The target is kinetochore protein SPC25 from Anaeramoeba flamelloides.

Target sequence: MNPQKQIEEIRNSILKSEQQFDNWVREENQKIENLKKEGMSLPKEGKKKIQQLKKQEEKLKTEKKSINKENKEIQQTKGEINKLSKTKTEKLKQNIELNENIQKQRTILQERKIVIQNKEQIQQLKEKELQETLDKYRTWLGLNFKRLNGNKLRIILTQIDPQDHSREFYFTVRIDRTSRYIVEECEPILQSLKELVDNLNKTNDFSLFVRTMRKKFKETC

Starting binder: MSKEELIKLFEELISGKINDKELIKDFIDFGDDDDSIVEDLLTLIFFYNFFKDKKDDEDEDDEEEYKNFIKRFEKAFEELKELENE

All structures and effects on binding described here are computed, not measured.

## Mutant 1: F27E and S36N

With F27E in binder helix 2 and S36N in helix 3, predicted affinity falls sharply, and the starting design remains the incumbent. Its Phe27 rests against the target's Phe145, Arg147 and Leu153, all on strands, while Ser36 makes no lasting contact. The mutant cannot be placed reliably on the target. A likely cause is the cost of burying a carboxylate beside nonpolar side chains, although the substitutions are not tested separately.

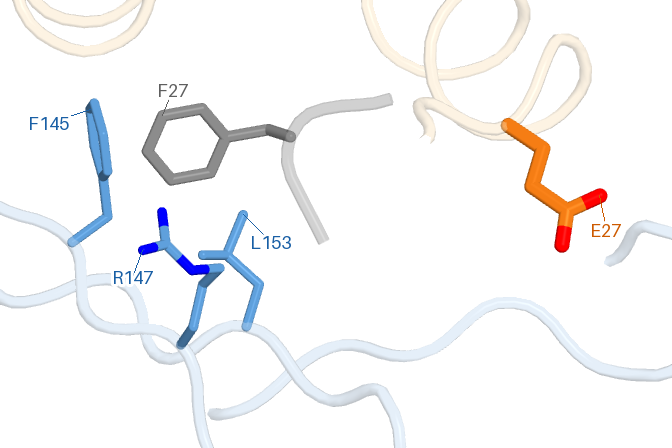
F27E, overlaid on the earlier pose, with the old side chain in gray, the new one in orange, and target Phe145, Arg147 and Leu153 in blue. In every panel, a dashed line is a polar contact in that particular model; the discussion ignores those that don't recur across predictions.

## Mutant 2: F30Y, D40L and E79F

Combining F30Y, D40L and E79F leaves computed binding essentially unchanged, so the incumbent stays. In helix 3, Leu40 keeps the aspartate's contacts with target Leu130 and Leu134 and adds Glu127 and Gln131. In helix 4, Phe79 removes a negative charge near target Glu129 and reaches Leu130. In helix 2, however, Tyr30 loses a backbone hydrogen bond to target Arg147 and only grazes it. Gains and losses may cancel.

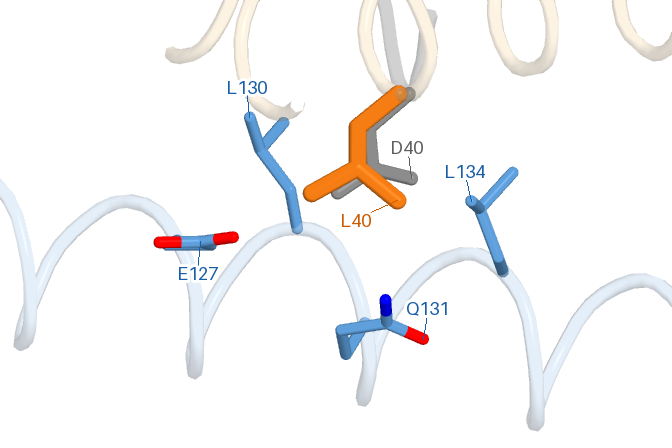
D40L with target Glu127, Leu130, Gln131 and Leu134.

## Mutant 3: D40N, F50Y and R72D

The mutant carrying D40N, F50Y and R72D scores above the incumbent and replaces it. Asn40 stays against target Leu130 and Leu134 and adds a hydrogen bond to Gln131. Further along helix 3, Tyr50 trades contact with target Phe206 for Arg211, including a backbone hydrogen bond.

In helix 4, Arg72 holds a positive charge near target Lys136, whereas Asp72 forms a salt bridge with that lysine and a hydrogen bond to Tyr137. Turning repulsion into attraction plausibly helps, but the credit belongs to all three substitutions together.

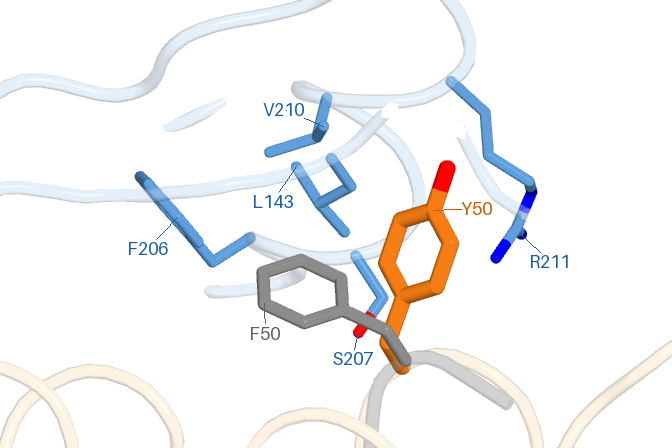
F50Y with target Leu143, Phe206, Ser207, Val210 and Arg211.

## Mutant 4: K21P and Y50F

Pairing K21P with the reversion Y50F sends computed binding far down, and neither is kept. Lys21, in helix 2, hydrogen-bonds to the backbone of target Ser179 and uses its own backbone to bond with Tyr181 and Asn204. Pro21 has the same neighbours but none of these bonds, and proline can also distort a helix. Phe50 meanwhile loses target Leu143, Ser207 and Val210 and the hydrogen bond to Arg211. Either site could contribute.

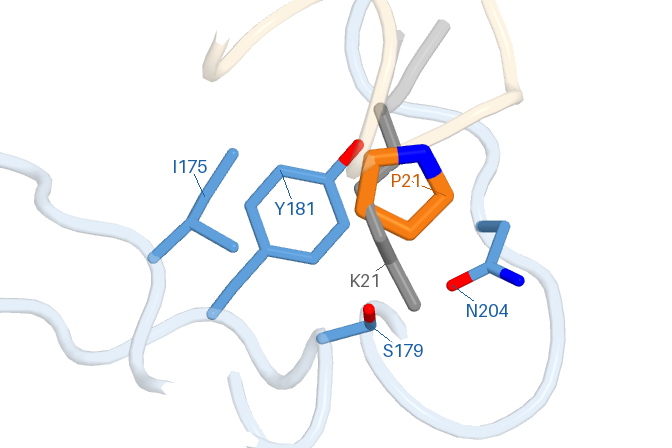
K21P with target Ile175, Ser179, Tyr181 and Asn204.

## Mutant 5: F27Y and L41M

After F27Y and L41M, predicted affinity decreases, and the incumbent stands. Tyr27 retains target Phe145 and Leu153 and adds Arg147, while Met41 in helix 3 meets target Leu130 just as leucine does. Elsewhere, binder Asn19 loses its hydrogen bond to target Asn204, but other bonds appear. The contacts offer no clear explanation.

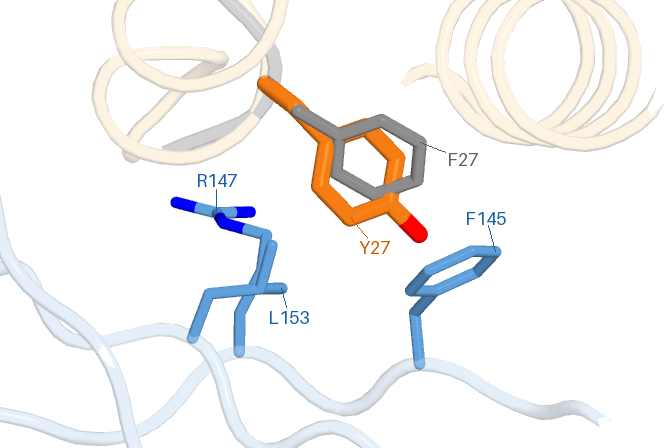
F27Y with target Phe145, Arg147 and Leu153.

## Mutant 6: K25Y, L44N and F47D

This mutant combines K25Y, L44N and F47D. It scores far below the incumbent and is discarded. In the incumbent, Lys25 touches target Ile175, Leu44 touches Leu134, and Phe47 extends from helix 3 into a pocket of target Leu134, Tyr137, Arg138, Leu141, Leu143 and Phe145. No dependable complex emerges for the mutant. Small polar side chains at 44 and 47 would probably leave this largely hydrophobic site unfilled and be costly to strip of water.

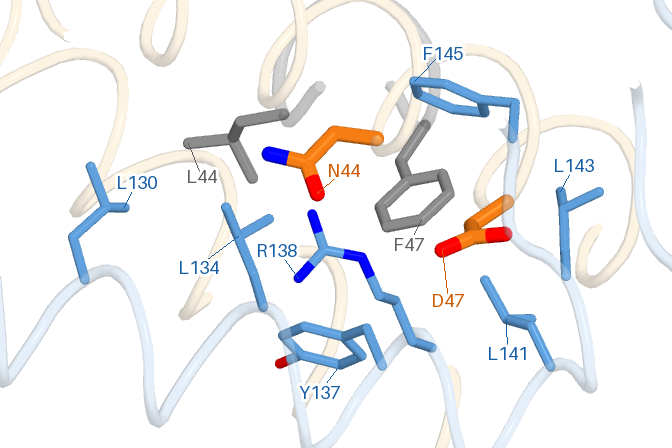
F47D and L44N, overlaid on the earlier pose, with target Leu130, Leu134, Tyr137, Arg138, Leu141, Leu143 and Phe145.

## Mutant 7: F27D, D32Y and N49T

When F27D, D32Y and N49T are made together, predicted affinity falls steeply, so none is retained. The incumbent's Phe27 lies on target Phe145 and Leu153, its loop residue Asp32 brushes Arg147, and its Asn49 makes a backbone hydrogen bond to Ser207. The mutant's position on the target is too uncertain to read contacts from. The parallel with F27E suggests that this patch tolerates acidic side chains poorly, though both cases involve other substitutions.

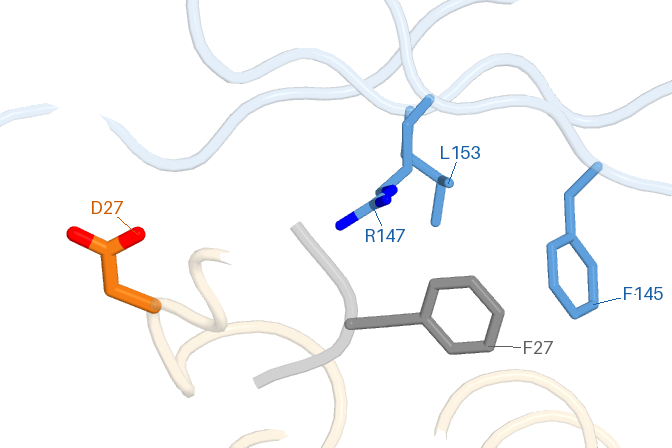
F27D, overlaid on the earlier pose, with target Phe145, Arg147 and Leu153.

## Mutant 8: D20N and F51L

With D20N and F51L, computed binding goes up, and this mutant becomes the incumbent. Asp20, in helix 2, sits near the similarly charged target Asp205. Asn20 has much the same shape without the charge. It stays against target Phe206 and moves its hydrogen bond from that residue's backbone to the backbone of Asn204. In helix 3, Leu51 keeps target Leu141 and adds Trp140. Reduced repulsion and a better nonpolar fit may both contribute.

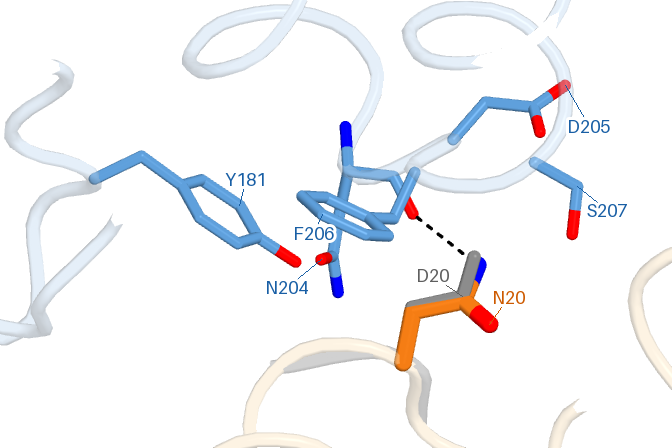
D20N with target Tyr181, Asn204, Asp205, Phe206 and Ser207.

## Mutant 9: S2T and F27Y

The combination of S2T and F27Y scores below the incumbent and is set aside. Binder position 2 lies in a loop with no persistent target contact before or after, so suspicion falls on Tyr27. The tyrosine again adds target Arg147 to Phe145 and Leu153, while neighbouring binder Ile28 loses its backbone hydrogen bond to Arg147. Binder Glu39 gains a salt bridge to the same arginine, however, so the cause remains unclear.

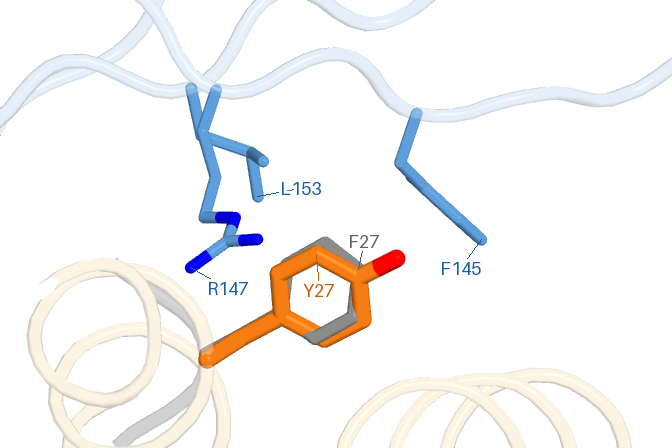
F27Y beside target Phe145, Arg147 and Leu153.

## Mutant 10: K21E and D72S

Introducing K21E and D72S makes predicted affinity fall, and the incumbent is unchanged. Glu21 contacts target Asn204 but gives up the lysine's hold on Ser179 and Tyr181, which binder Lys25 takes over. Binder Asn19 and Asn20 lose their hydrogen bonds to target Asn204. Ser72 still bonds to target Tyr137, but it leaves Thr133 and, being neutral, cannot form the salt bridge with Lys136. Both a shifted helix 2 and the missing charge pair are plausible costs.

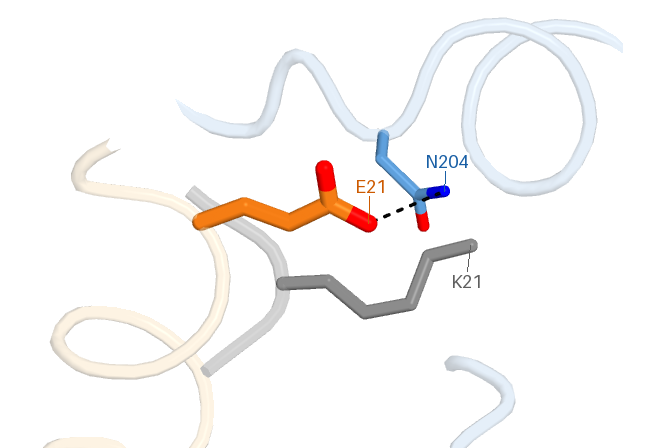
K21E with target Asn204, the old binder overlaid on the new pose.

## Mutant 11: G31A and F46M

Following G31A and F46M, predicted affinity increases, and both pass into the new incumbent. Loop residue Gly31 only skims target Arg147, and Ala31 has no stable contact. In helix 3, Met46 keeps target Phe145 but loses Phe206, and binder Thr43 loses Phe145. The contacts therefore do not explain the gain. Alanine might stiffen the loop, or flexible methionine might settle more easily than a rigid ring.

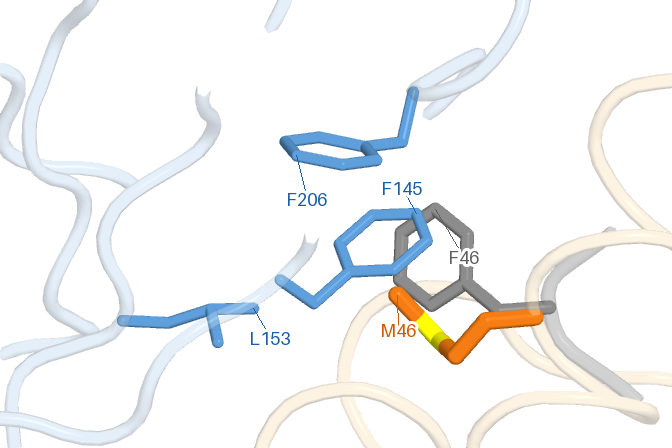
F46M with target Phe145, Leu153 and Phe206.

## Mutant 12: F27Y and F77Y

A mutant with F27Y and F77Y scores about level with the incumbent, which is retained. Tyr27 touches target Phe145 and Leu153 as phenylalanine does, this time without adding Arg147. Position 77 in helix 4 has no regular target partner with either side chain. Tyrosine at 27 can thus be tolerated, but none of the three mutants carrying it improves computed binding.

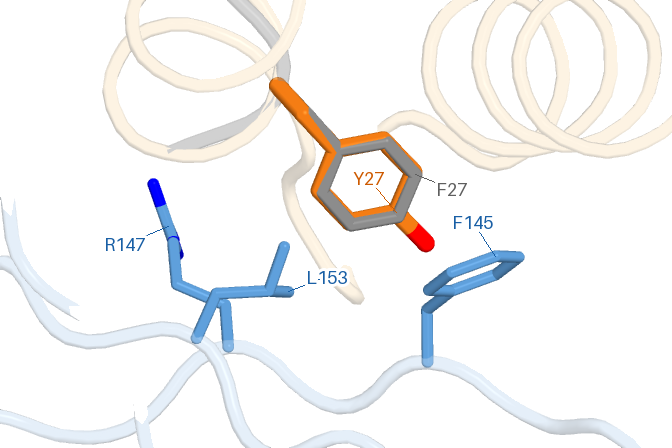
F27Y shown with target Phe145, Arg147 and Leu153.

## Mutant 13: D29E and D32S

With D29E in helix 2 and D32S in the following loop, computed binding goes down sharply, and both are dropped. The original aspartates make only glancing contact with target Arg147. Glu29 instead brushes target Asn151 and Ile175, and Ser32 hydrogen-bonds to Asn151. Farther away, binder Asn19 and Asn20 lose their bonds to target Asn204, and binder Lys21 leaves Ile175. Seemingly mild substitutions may reposition a helix, costing more than a new local bond supplies.

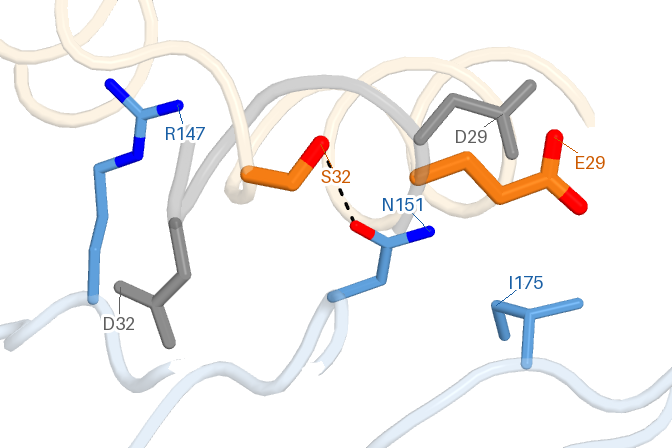
D32S and D29E with target Arg147, Asn151 and Ile175, the old binder overlaid on the new pose.

## Mutant 14: L51M and E79L

The substitutions here are L51M and E79L. Predicted affinity decreases, so the incumbent holds. Met51 preserves the leucine's contacts with target Trp140 and Leu141, while Leu79 keeps target Lys126 and adds Glu129 and Leu130. Yet binder Asn19 and Asn20 again lose their bonds to target Asn204, and binder Lys25 moves onto Ser179. This distant rearrangement may outweigh the added contact.

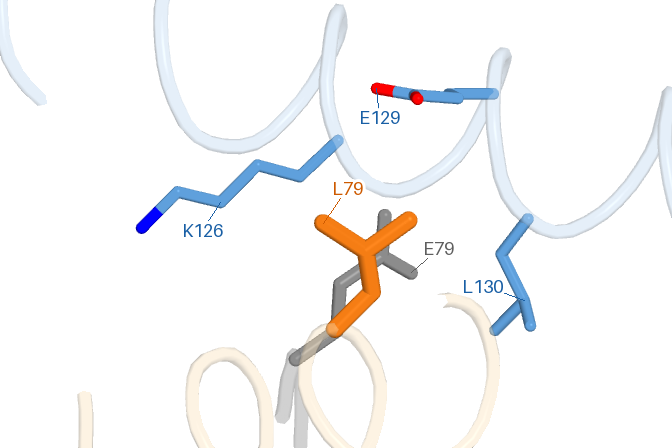
E79L with target Lys126, Glu129 and Leu130, the old binder overlaid on the new pose.

## Mutant 15: I24E and F47L

Together, I24E and F47L give a mutant that scores far below the incumbent and is not kept. Ile24, in helix 2, nestles among target Ile175, Tyr181 and Phe206. Glu24 retains only Phe206 and brings a negative charge near Asp205. Leu47 reaches target Leu143 and Phe145 but loses Leu134, Tyr137, Arg138 and Leu141, the helical side of its pocket. Charge repulsion and an underfilled pocket are both reasonable explanations.

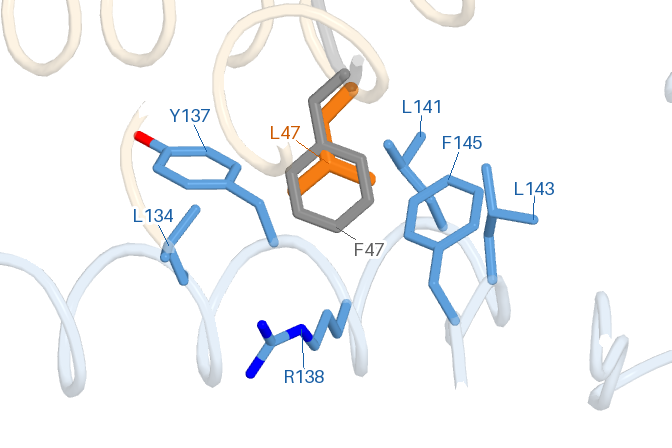
F47L with target Leu134, Tyr137, Arg138, Leu141, Leu143 and Phe145.

## What the predictions favor

The best design overall is mutant 11, which carries D20N, G31A, D40N, F46M, F50Y, F51L and R72D. Its predicted affinity is far above that of the starting binder, and its interface is modelled with confidence.

Final binder: MSKEELIKLFEELISGKINNKELIKDFIDFADDDDSIVENLLTLIMFYNYLKDKKDDEDEDDEEEYKNFIKDFEKAFEELKELENE

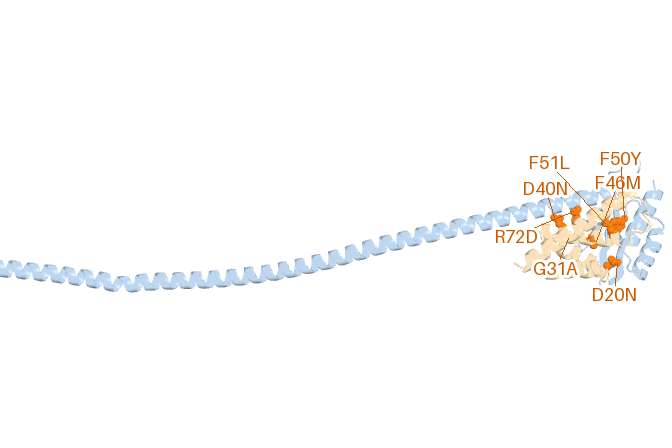
The final complex, with the target in pale blue, the binder in pale orange, and side chains that differ from the start as orange spheres.

Because every mutant changes several residues, preferences at single positions are inferences. The predictions favor a hydrophobic centre on the binder. This means a large aromatic at 47 to span the pocket between target Leu134 and Phe145, phenylalanine at 27 against target Phe145 and Leu153, and a nonpolar residue at 24 against target Ile175, Tyr181 and Phe206. Binder Met46, Tyr50 and Leu51 extend this surface.

Around that centre, they favor polar groups matched to their neighbours. Neutral asparagines suit position 20 near target Asp205 and position 40 near Gln131. Lysine at 21 engages target Ser179 and Tyr181, and aspartate at 72 pairs with target Lys136.

They disfavor acidic side chains at binder positions 24, 27 and 47, proline or glutamate at 21, and changes that break the bonds from binder Asn19 and Asn20 to target Asn204. Tyrosine at 27 and added hydrophobic bulk at 79 bring no predicted benefit in the combinations tried, even when they touch more of the target.